# A nanobody on an arginine-rich face of a DUF116 domain protein

The target is a bacterial DUF116 domain-containing protein, and the sequence shown may be only one domain of it. The binder is a nanobody of 122 residues. Both chains are numbered sequentially from their first residue, so antibody numbering schemes do not apply.

Target sequence: MLFSSFKKDTKEGLQRTIIRLNNGLVLREGHRTKKILLLLPHCLQIDKCDIRITHNIYNCKRCGRCEIKDLINIADEYNLNLSIATGGTLARKIVMEVRPDAIVAVACERDLSSGIVDIYPMPVIGIPNERPYGPCFNTQVDLKRVNEAILSLCKDVI

Starting binder sequence: QVQLVESGGGSVQAGGSLRLSCAASGSISSILAMGWYRQAPGKQRELVAAIYDDGRTKYADFVKGRFTISRDNAKNTVYLQMNSLKPEDTAVYYCKAAIEGYDVPYLIYRYWGQGTQVTVSS

A model of the two together, with the target as the first chain:
Amino acid sequence: MLFSSFKKDTKEGLQRTIIRLNNGLVLREGHRTKKILLLLPHCLQIDKCDIRITHNIYNCKRCGRCEIKDLINIADEYNLNLSIATGGTLARKIVMEVRPDAIVAVACERDLSSGIVDIYPMPVIGIPNERPYGPCFNTQVDLKRVNEAILSLCKDVI
Amino acid sequence: QVQLVESGGGSVQAGGSLRLSCAASGSISSILAMGWYRQAPGKQRELVAAIYDDGRTKYADFVKGRFTISRDNAKNTVYLQMNSLKPEDTAVYYCKAAIEGYDVPYLIYRYWGQGTQVTVSS
Repeated sequence: MLFSSFKKDTKEGLQRTIIRLNNGLVLREGHRTKKILLLLPHCLQIDKCDIRITHNIYNCKRCGRCEIKDLINIADEYNLNLSIATGGTLARKIVMEVRPDAIVAVACERDLSSGIVDIYPMPVIGIPNERPYGPCFNTQVDLKRVNEAILSLCKDVI
Repeated sequence: QVQLVESGGGSVQAGGSLRLSCAASGSISSILAMGWYRQAPGKQRELVAAIYDDGRTKYADFVKGRFTISRDNAKNTVYLQMNSLKPEDTAVYYCKAAIEGYDVPYLIYRYWGQGTQVTVSS
């Protein structure tokens, strides 16, 4: 366990560093962004929910059993574009169709670090999801981080 | 994790002065800006004054030179000197700070104080 755990922690640490450096660069450029895309992974939806939200997130009944309700509320409050991406190919298609000025993306560290490079020069703020039950399953996100990222793109720092 | 504590509010007659203070405490990395907002009953919260980490200041038009914002970086404290107070300045005054996060991802977090009442009687 020792060496495999050490290698995994080092790789994830590098991915986290890339995300942190990228977000710092995006935020220091001082965007006054009008069109923001909030891009979410499907795994934020609880596995027990059978409502299909991939093509229309507003199919969600807002029951509150997962954070999709809260993320829809945030998107409505700030008048954001909001989409679910199930992979990199669909994510690129969504970005090309929406043509946002900046993206707030929720995903695991691997997918965020890869996506930042893939979508360059589009500004992306990456927010790692939380995985209490393992990867790609009933994941969560810190809603305060999402809200602060959006505010930083829309408004003066204070 | 970060707490803003306001002081200096109270009652004063028109033409008088008050000095508000707001101290930031907790896990503070770098304060990018601090400022004051106010909210009168039935009105929206509005900016009064702000000071940035580079020393630049910003004032609302209604201030008209009557208020001065200042900062003590060593104490993570912002002050609002309010002179020539008018009854229309009566409001709850809120401190706000924008602070760099330590976390992954890099983000800027905004914090509010609990507010301090300023009452100006004629």

## The site

The target surface combines three features. Arg16, Arg20, Arg28, Arg32 and Arg145 supply positive charge. Glu29, Glu148 and Asp156 supply negative charge. Between them lie greasy patches formed by Ile19, Leu27, Ile125, Ala149, Val157 and Ile158. In the starting model, CDR3 of the binder does most of the work, helped by CDR1 and CDR2. Binder Glu100 pairs with target Arg28, Lys58 with Asp156, and Arg110 with Glu148.

Structures and outcomes alike are computed: a model's prediction, not a binding experiment, decided how each design fared.

## The outer CDR2 loop and CDR3

The first design carried D53T + Y102E. After these mutations, the affinity for the target was predicted to be much lower, so the starting design stayed the running best. In it, Asp53 (CDR2) had no steady contact and Tyr102 (CDR3) only grazed target Arg20. The model found no reliable pose for the double mutant. Contacts this slight do not explain so large a drop, and neither mutation can be singled out.

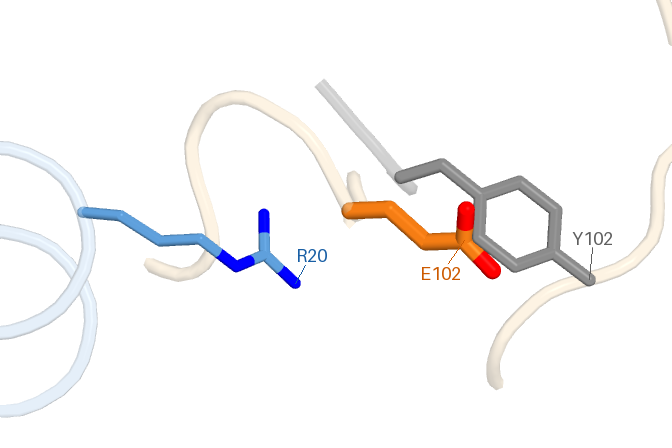
Close-up of Y102E laid onto the earlier design's pose, with the old side chain in gray, the new one in orange and target Arg20 in blue. These views use one predicted model apiece and draw its polar contacts as dashes; the text counts only contacts that most of the models share.

Next came K96W + V104W, both in CDR3. The pair was expected to lower affinity for the target greatly, and it was not kept. The Lys96 side chain had hydrogen-bonded to the backbone of target Ile158 and rested against that residue, while Val104 sat against Arg16. No dependable pose emerged with the tryptophans. Their bulk is a plausible reason, since both are much larger than the residues they replaced.

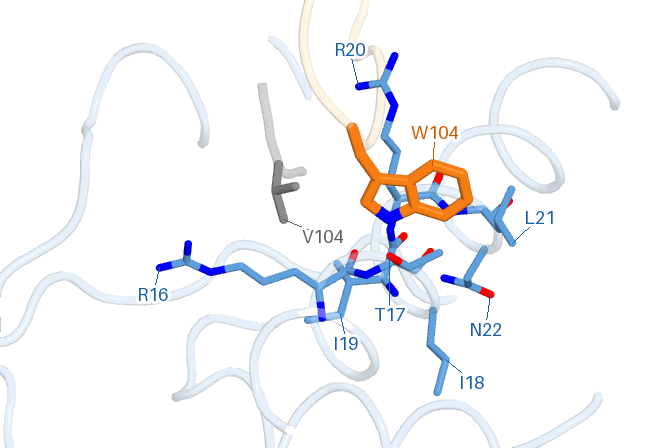
Close-up of V104W laid onto the earlier design's pose, near target Arg16, Ile19 and Arg20.

D53T then returned beside a neighboring change, as D53T + D54N. The predicted binding call was far weaker relative to the running best, which again stayed as it was. Neither aspartate had a steady target contact, and the model could not place the new design with confidence. The contacts give no explanation here.

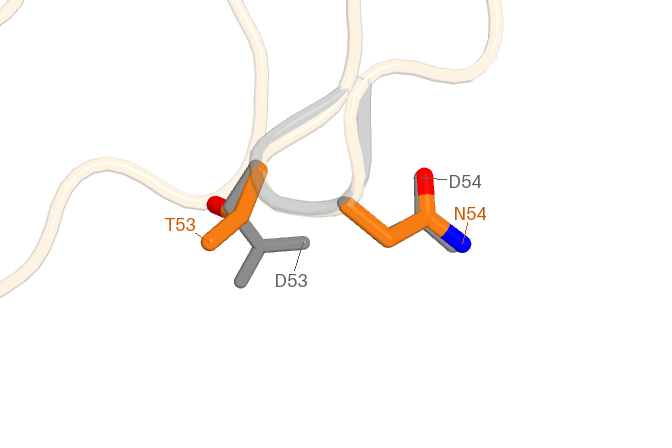
Close-up of D53T and D54N laid onto the earlier design's pose, where no target residue is close enough to be drawn.

## The tip of CDR3

The following design changed two adjacent CDR3 residues, P105D + Y106I. According to the structural model, it increased binding to the target, and it became the new running best. Pro105 had packed against target Pro128 and Arg145. Asp105 instead formed salt bridges with Arg16 and Arg145, and its backbone hydrogen-bonded to Arg145. Tyr106 had covered Arg20, Asn23, Gly24 and Leu27 and hydrogen-bonded to Arg28; Ile106 touched nothing steadily. The pose also shifted, moving binder Leu32 from Val157 onto Leu27 and Arg28. An acid between two arginines probably helped, although the two mutations were not separated.

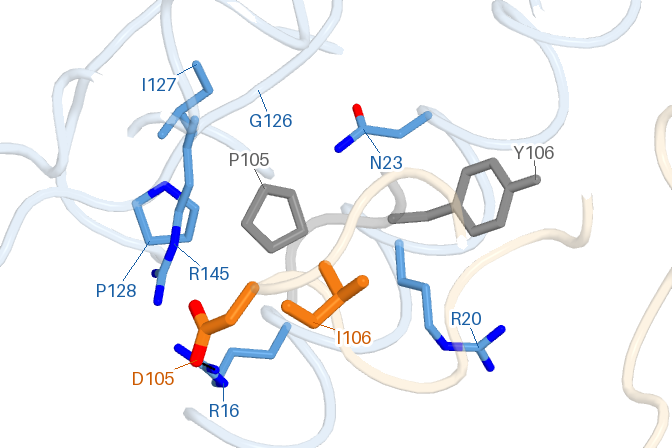
Close-up of P105D and Y106I, with target Arg16, Arg20, Asn23, Pro128 and Arg145 among the residues drawn.

L32V + D105E made two conservative swaps on that background. After them, the affinity was predicted to be much lower, and the running best was retained. Leu32, in CDR1, had been packing on target Leu27 and Arg28, and Asp105 had been holding its two arginines. The new design had no trustworthy pose. Glutamate keeps the negative charge, so side-chain length may matter at 105, but the shorter valine at 32 could equally be responsible.

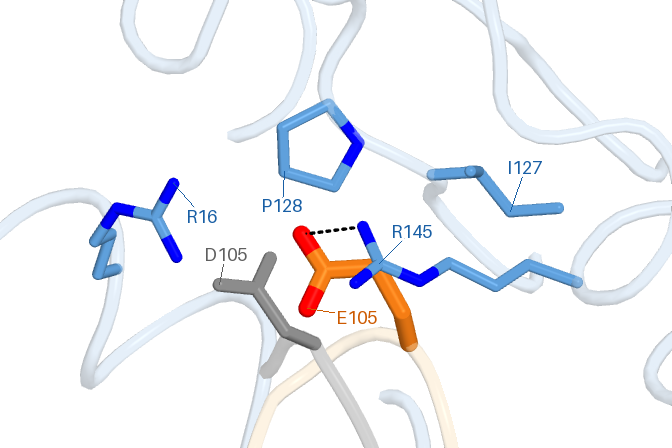
Close-up of D105E, with target Arg16, Ile127, Pro128 and Arg145.

L107Y + I108Y altered the greasy part of CDR3. The pair was expected to lower affinity for the target by a large margin, and it was dropped. Leu107 had nestled among target Asn23, Leu27, Ile125, Glu148 and Ala149, with Ile108 against Leu27 and Val157. The model lost confidence in the pose once both were tyrosine. These larger, more polar side chains may not suit a space filled by aliphatic ones.

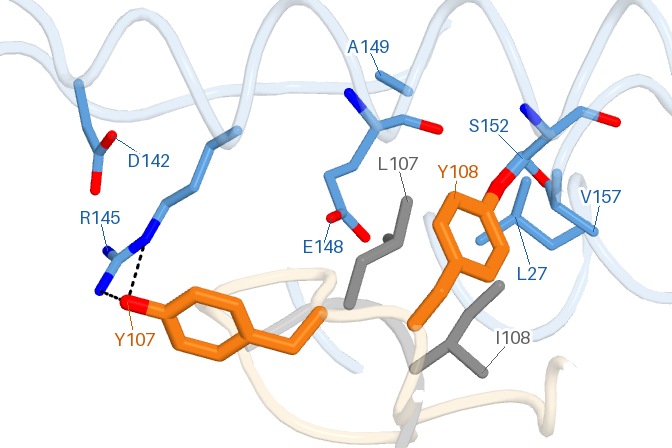
Close-up of L107Y and I108Y, with target Leu27, Glu148, Ala149 and Val157 among the residues drawn.

## Around Arg28 and the charged ends of CDR3

S30H + D53T paired a CDR1 change with the CDR2 mutation seen earlier. The predicted binding call was improved relative to the running best, and both mutations were carried forward. Ser30 had hydrogen-bonded to target Arg28, whereas His30 packed against it. Asp53, which had gained a salt bridge to Arg28 in the shifted pose, became a threonine that kept only the packing. The larger aromatic ring at 30 may have made up for the lost charge pair. D53T had appeared in two much weaker designs, so its effect seems to depend on its surroundings.

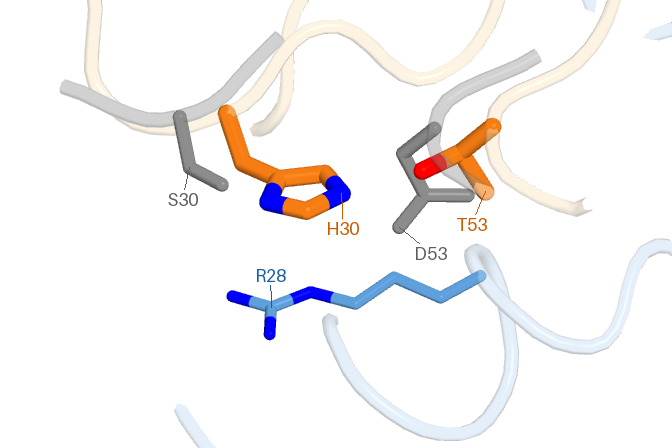
Close-up of S30H and D53T, with target Arg28.

D105Y + R110H changed a charged residue at each end of this CDR3 stretch. According to the structural model, the pair greatly decreased binding to the target, and the running best stood. Tyr105 still touched Arg16 and Arg145, with a hydrogen bond to each, but could not form the salt bridges of Asp105. Arg110 had bridged Glu148, and its side chain had hydrogen-bonded to the backbone of Val157; His110 merely brushed both. Losing charge pairs at both positions is the likeliest reason.

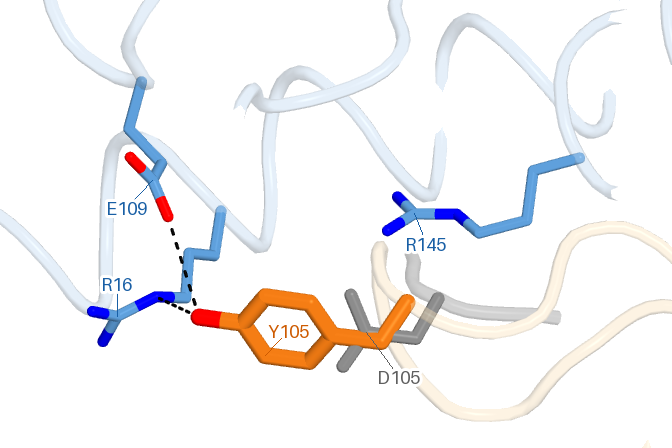
Close-up of D105Y, with target Arg16, Glu109 and Arg145.

## CDR2 and CDR1 along the Leu27 to Gly30 stretch

Y52H + Y102E came next. After these mutations, the affinity for the target was predicted to be about the same, and the running best was left unchanged. Tyr52 had hydrogen-bonded to target Asp156 and packed on it and Ile158, while His52 turned to Arg28 and Gly30. Residue 102 kept its hydrogen bond to Arg20, which comes from the binder's backbone and so can survive a side-chain change. Lys96 lost its bond to the Ile158 backbone. Gains and losses may simply have balanced.

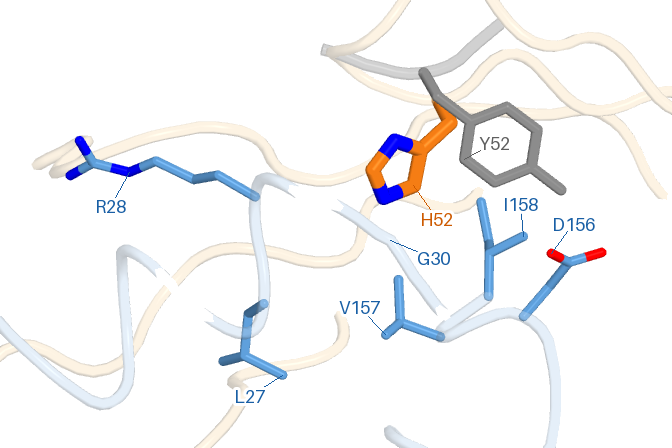
Close-up of Y52H, with target Leu27, Arg28, Gly30, Asp156 and Ile158 among the residues drawn.

L32G + L107F tested two leucines together. The pair was expected to lower affinity for the target severely, and it was not adopted. Leu32 had covered Leu27 and Arg28, and Leu107 still occupied its greasy surroundings. The model gave no believable pose for the new design. Glycine has no side chain to replace that cover, which may be part of the cause, as may the bulkier phenylalanine.

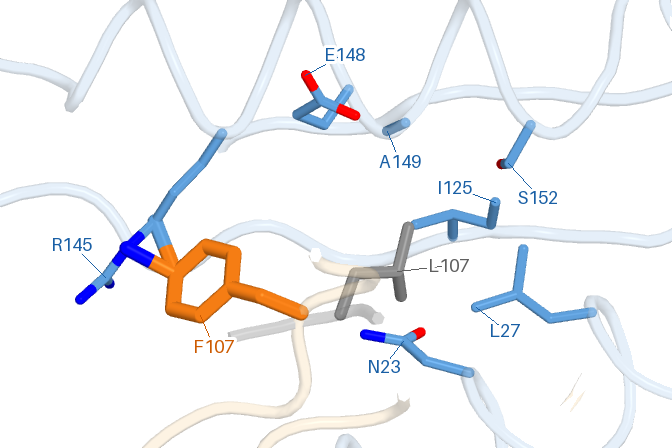
Close-up of L107F, with target Asn23, Leu27, Ile125, Glu148 and Ala149 among the residues drawn.

Y52H reappeared with a different partner in Y52H + D54N. The predicted binding call was improved relative to the running best, so both mutations were kept. The His52 side chain now hydrogen-bonded to the backbone of target Leu27 and packed on Arg28. Asp54 had only skimmed Glu29; the Asn54 side chain hydrogen-bonded to that residue's backbone. Arg56 gained a similar bond to the Gly30 backbone, while Lys96 lost its bond to Ile158. Replacing an acid beside Glu29 with a neutral side chain probably eased repulsion.

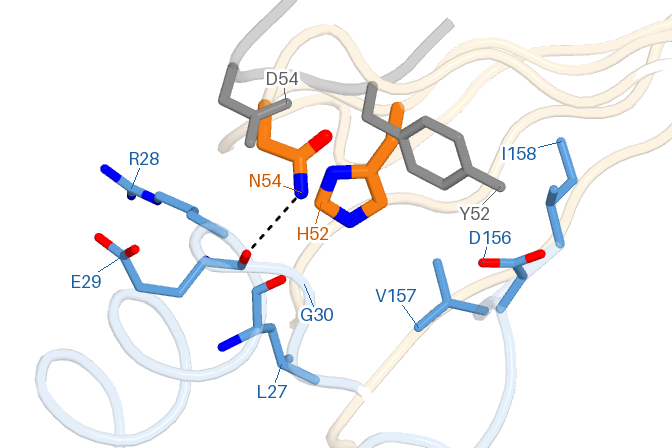
Close-up of Y52H and D54N, with target Leu27, Arg28, Glu29, Gly30 and Asp156 among the residues drawn.

## Leu32 and the CDR3 core

L32S + G101L joined CDR1 to CDR3. According to the structural model, the pair strongly decreased binding to the target, leaving the running best in place. Leu32 again had been packing on Leu27 and Arg28, while Gly101 hardly met Arg20. No secure pose was predicted. Serine is smaller and more polar than leucine, a poor match for the Leu27 surface, though the added bulk at 101 may also have contributed.

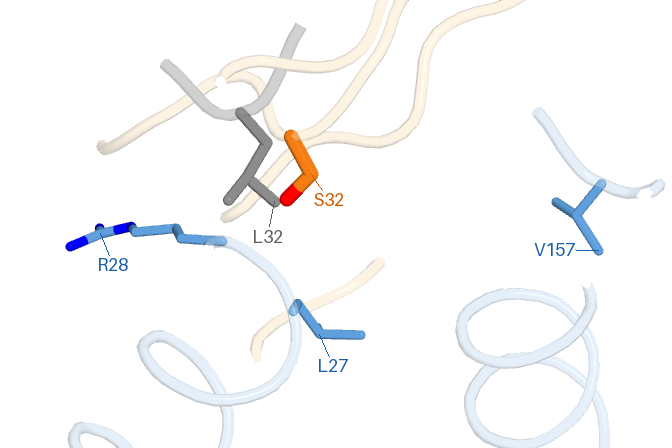
Close-up of L32S, with target Leu27, Arg28 and Val157.

E100D + L107N changed two more CDR3 contacts. After these mutations, the affinity for the target was predicted to be lower, and the running best was retained. Glu100 had formed a salt bridge with Arg28; the shorter Asp100 packed on Leu27 instead. Asn107 gave up the whole greasy set and touched only Arg145. His30 also left Arg28, and Asp105 lost its bridge to Arg16. The loss of both charge pairing and greasy contact fits the decline.

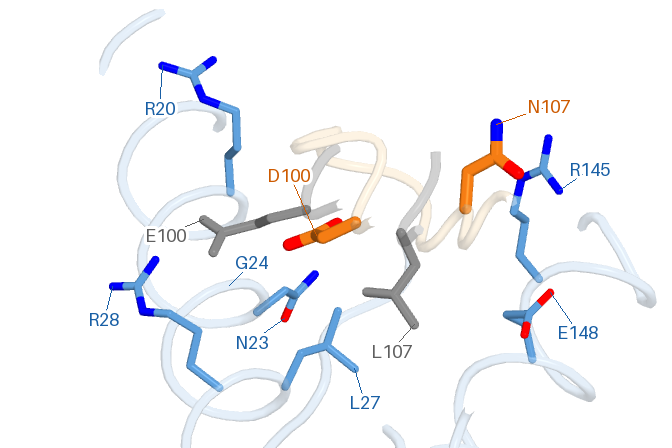
Close-up of E100D and L107N, with target Asn23, Leu27, Arg28, Arg145 and Glu148 among the residues drawn.

G101E + I108F followed. The pair was expected to lower affinity for the target, and it was set aside. Residue 101 scarcely reached Arg20 before or after. Phe108 kept Leu27 and Val157 and added Glu148, and Asp103 even gained a salt bridge with Arg16. The contacts therefore do not account for the result.

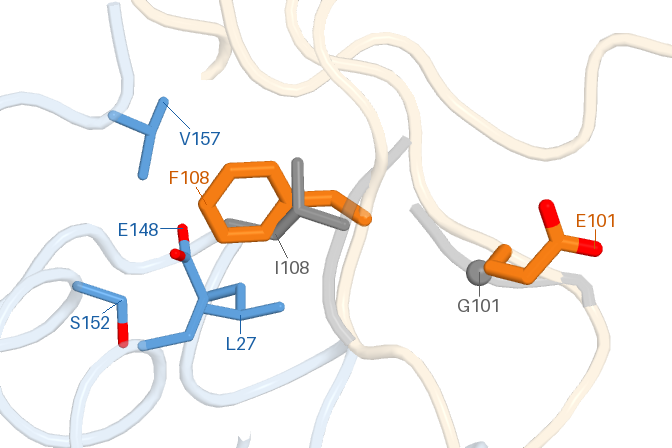
Close-up of G101E and I108F, with target Leu27, Glu148, Ser152 and Val157.

G35V + I108R changed the end of CDR1 and the same CDR3 position. The predicted binding call was much weaker relative to the running best, which was kept. Gly35 had lightly touched Ile158, and Ile108 had packed on Leu27 and Val157. The model offered no firm pose. A charged arginine is a poor substitute for isoleucine against greasy neighbors, although G35V may share the blame.

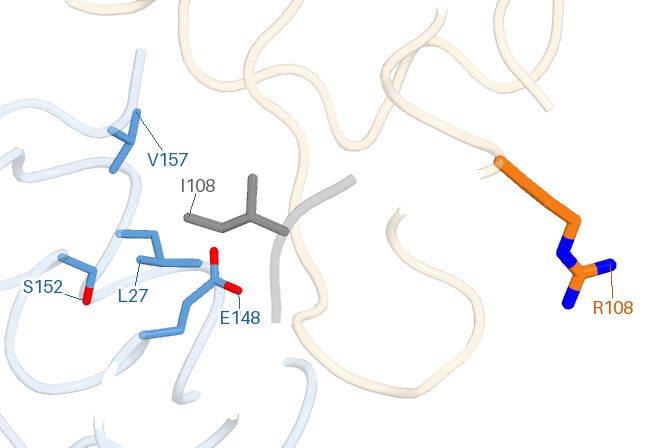
Close-up of I108R laid onto the earlier design's pose, with target Leu27, Glu148, Ser152 and Val157.

## The overall best design

The best design overall was the one that introduced Y52H + D54N. It carries S30H, Y52H, D53T, D54N, P105D and Y106I, and is predicted to bind far better than the starting nanobody.

Final binder sequence: QVQLVESGGGSVQAGGSLRLSCAASGSISHILAMGWYRQAPGKQRELVAAIHTNGRTKYADFVKGRFTISRDNAKNTVYLQMNSLKPEDTAVYYCKAAIEGYDVDILIYRYWGQGTQVTVSS

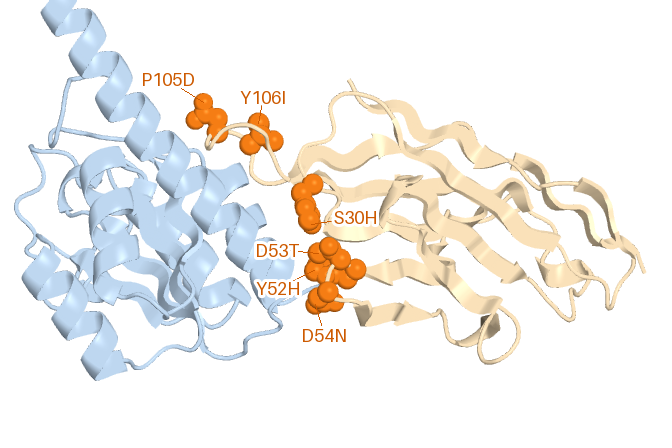
The whole final complex, with the target in pale blue, the binder in pale orange and the side chains that differ from the start as orange spheres.

## What this target wants from a binder

The predictions favor acids placed precisely among the target's arginines: Asp105 between Arg16 and Arg145, and Glu100 on Arg28. They also favor basic residues opposite its acids, with Arg110 on Glu148 and Lys58 on Asp156, though Lys58 was never varied.

Positions 32, 107 and 108 appear to need medium-sized aliphatic side chains. Every replacement tried there, whether smaller, polar, aromatic or charged, sat in a weaker design, but always beside a second mutation. Along Leu27 to Gly30, His30, His52, Thr53 and Asn54 suit the final pose, with the histidines on Arg28 and Asn54 on the Glu29 backbone. Residue 102 looks more tolerant, since its contact comes from the backbone.

The things to avoid are removing the charge at 105 or 110, putting tryptophan at 96 and 104 together, and breaking up the greasy core. Mutations should also be retested when the pose changes: D53T and D54N accompanied a large predicted loss in the starting design, yet both belong to the best one.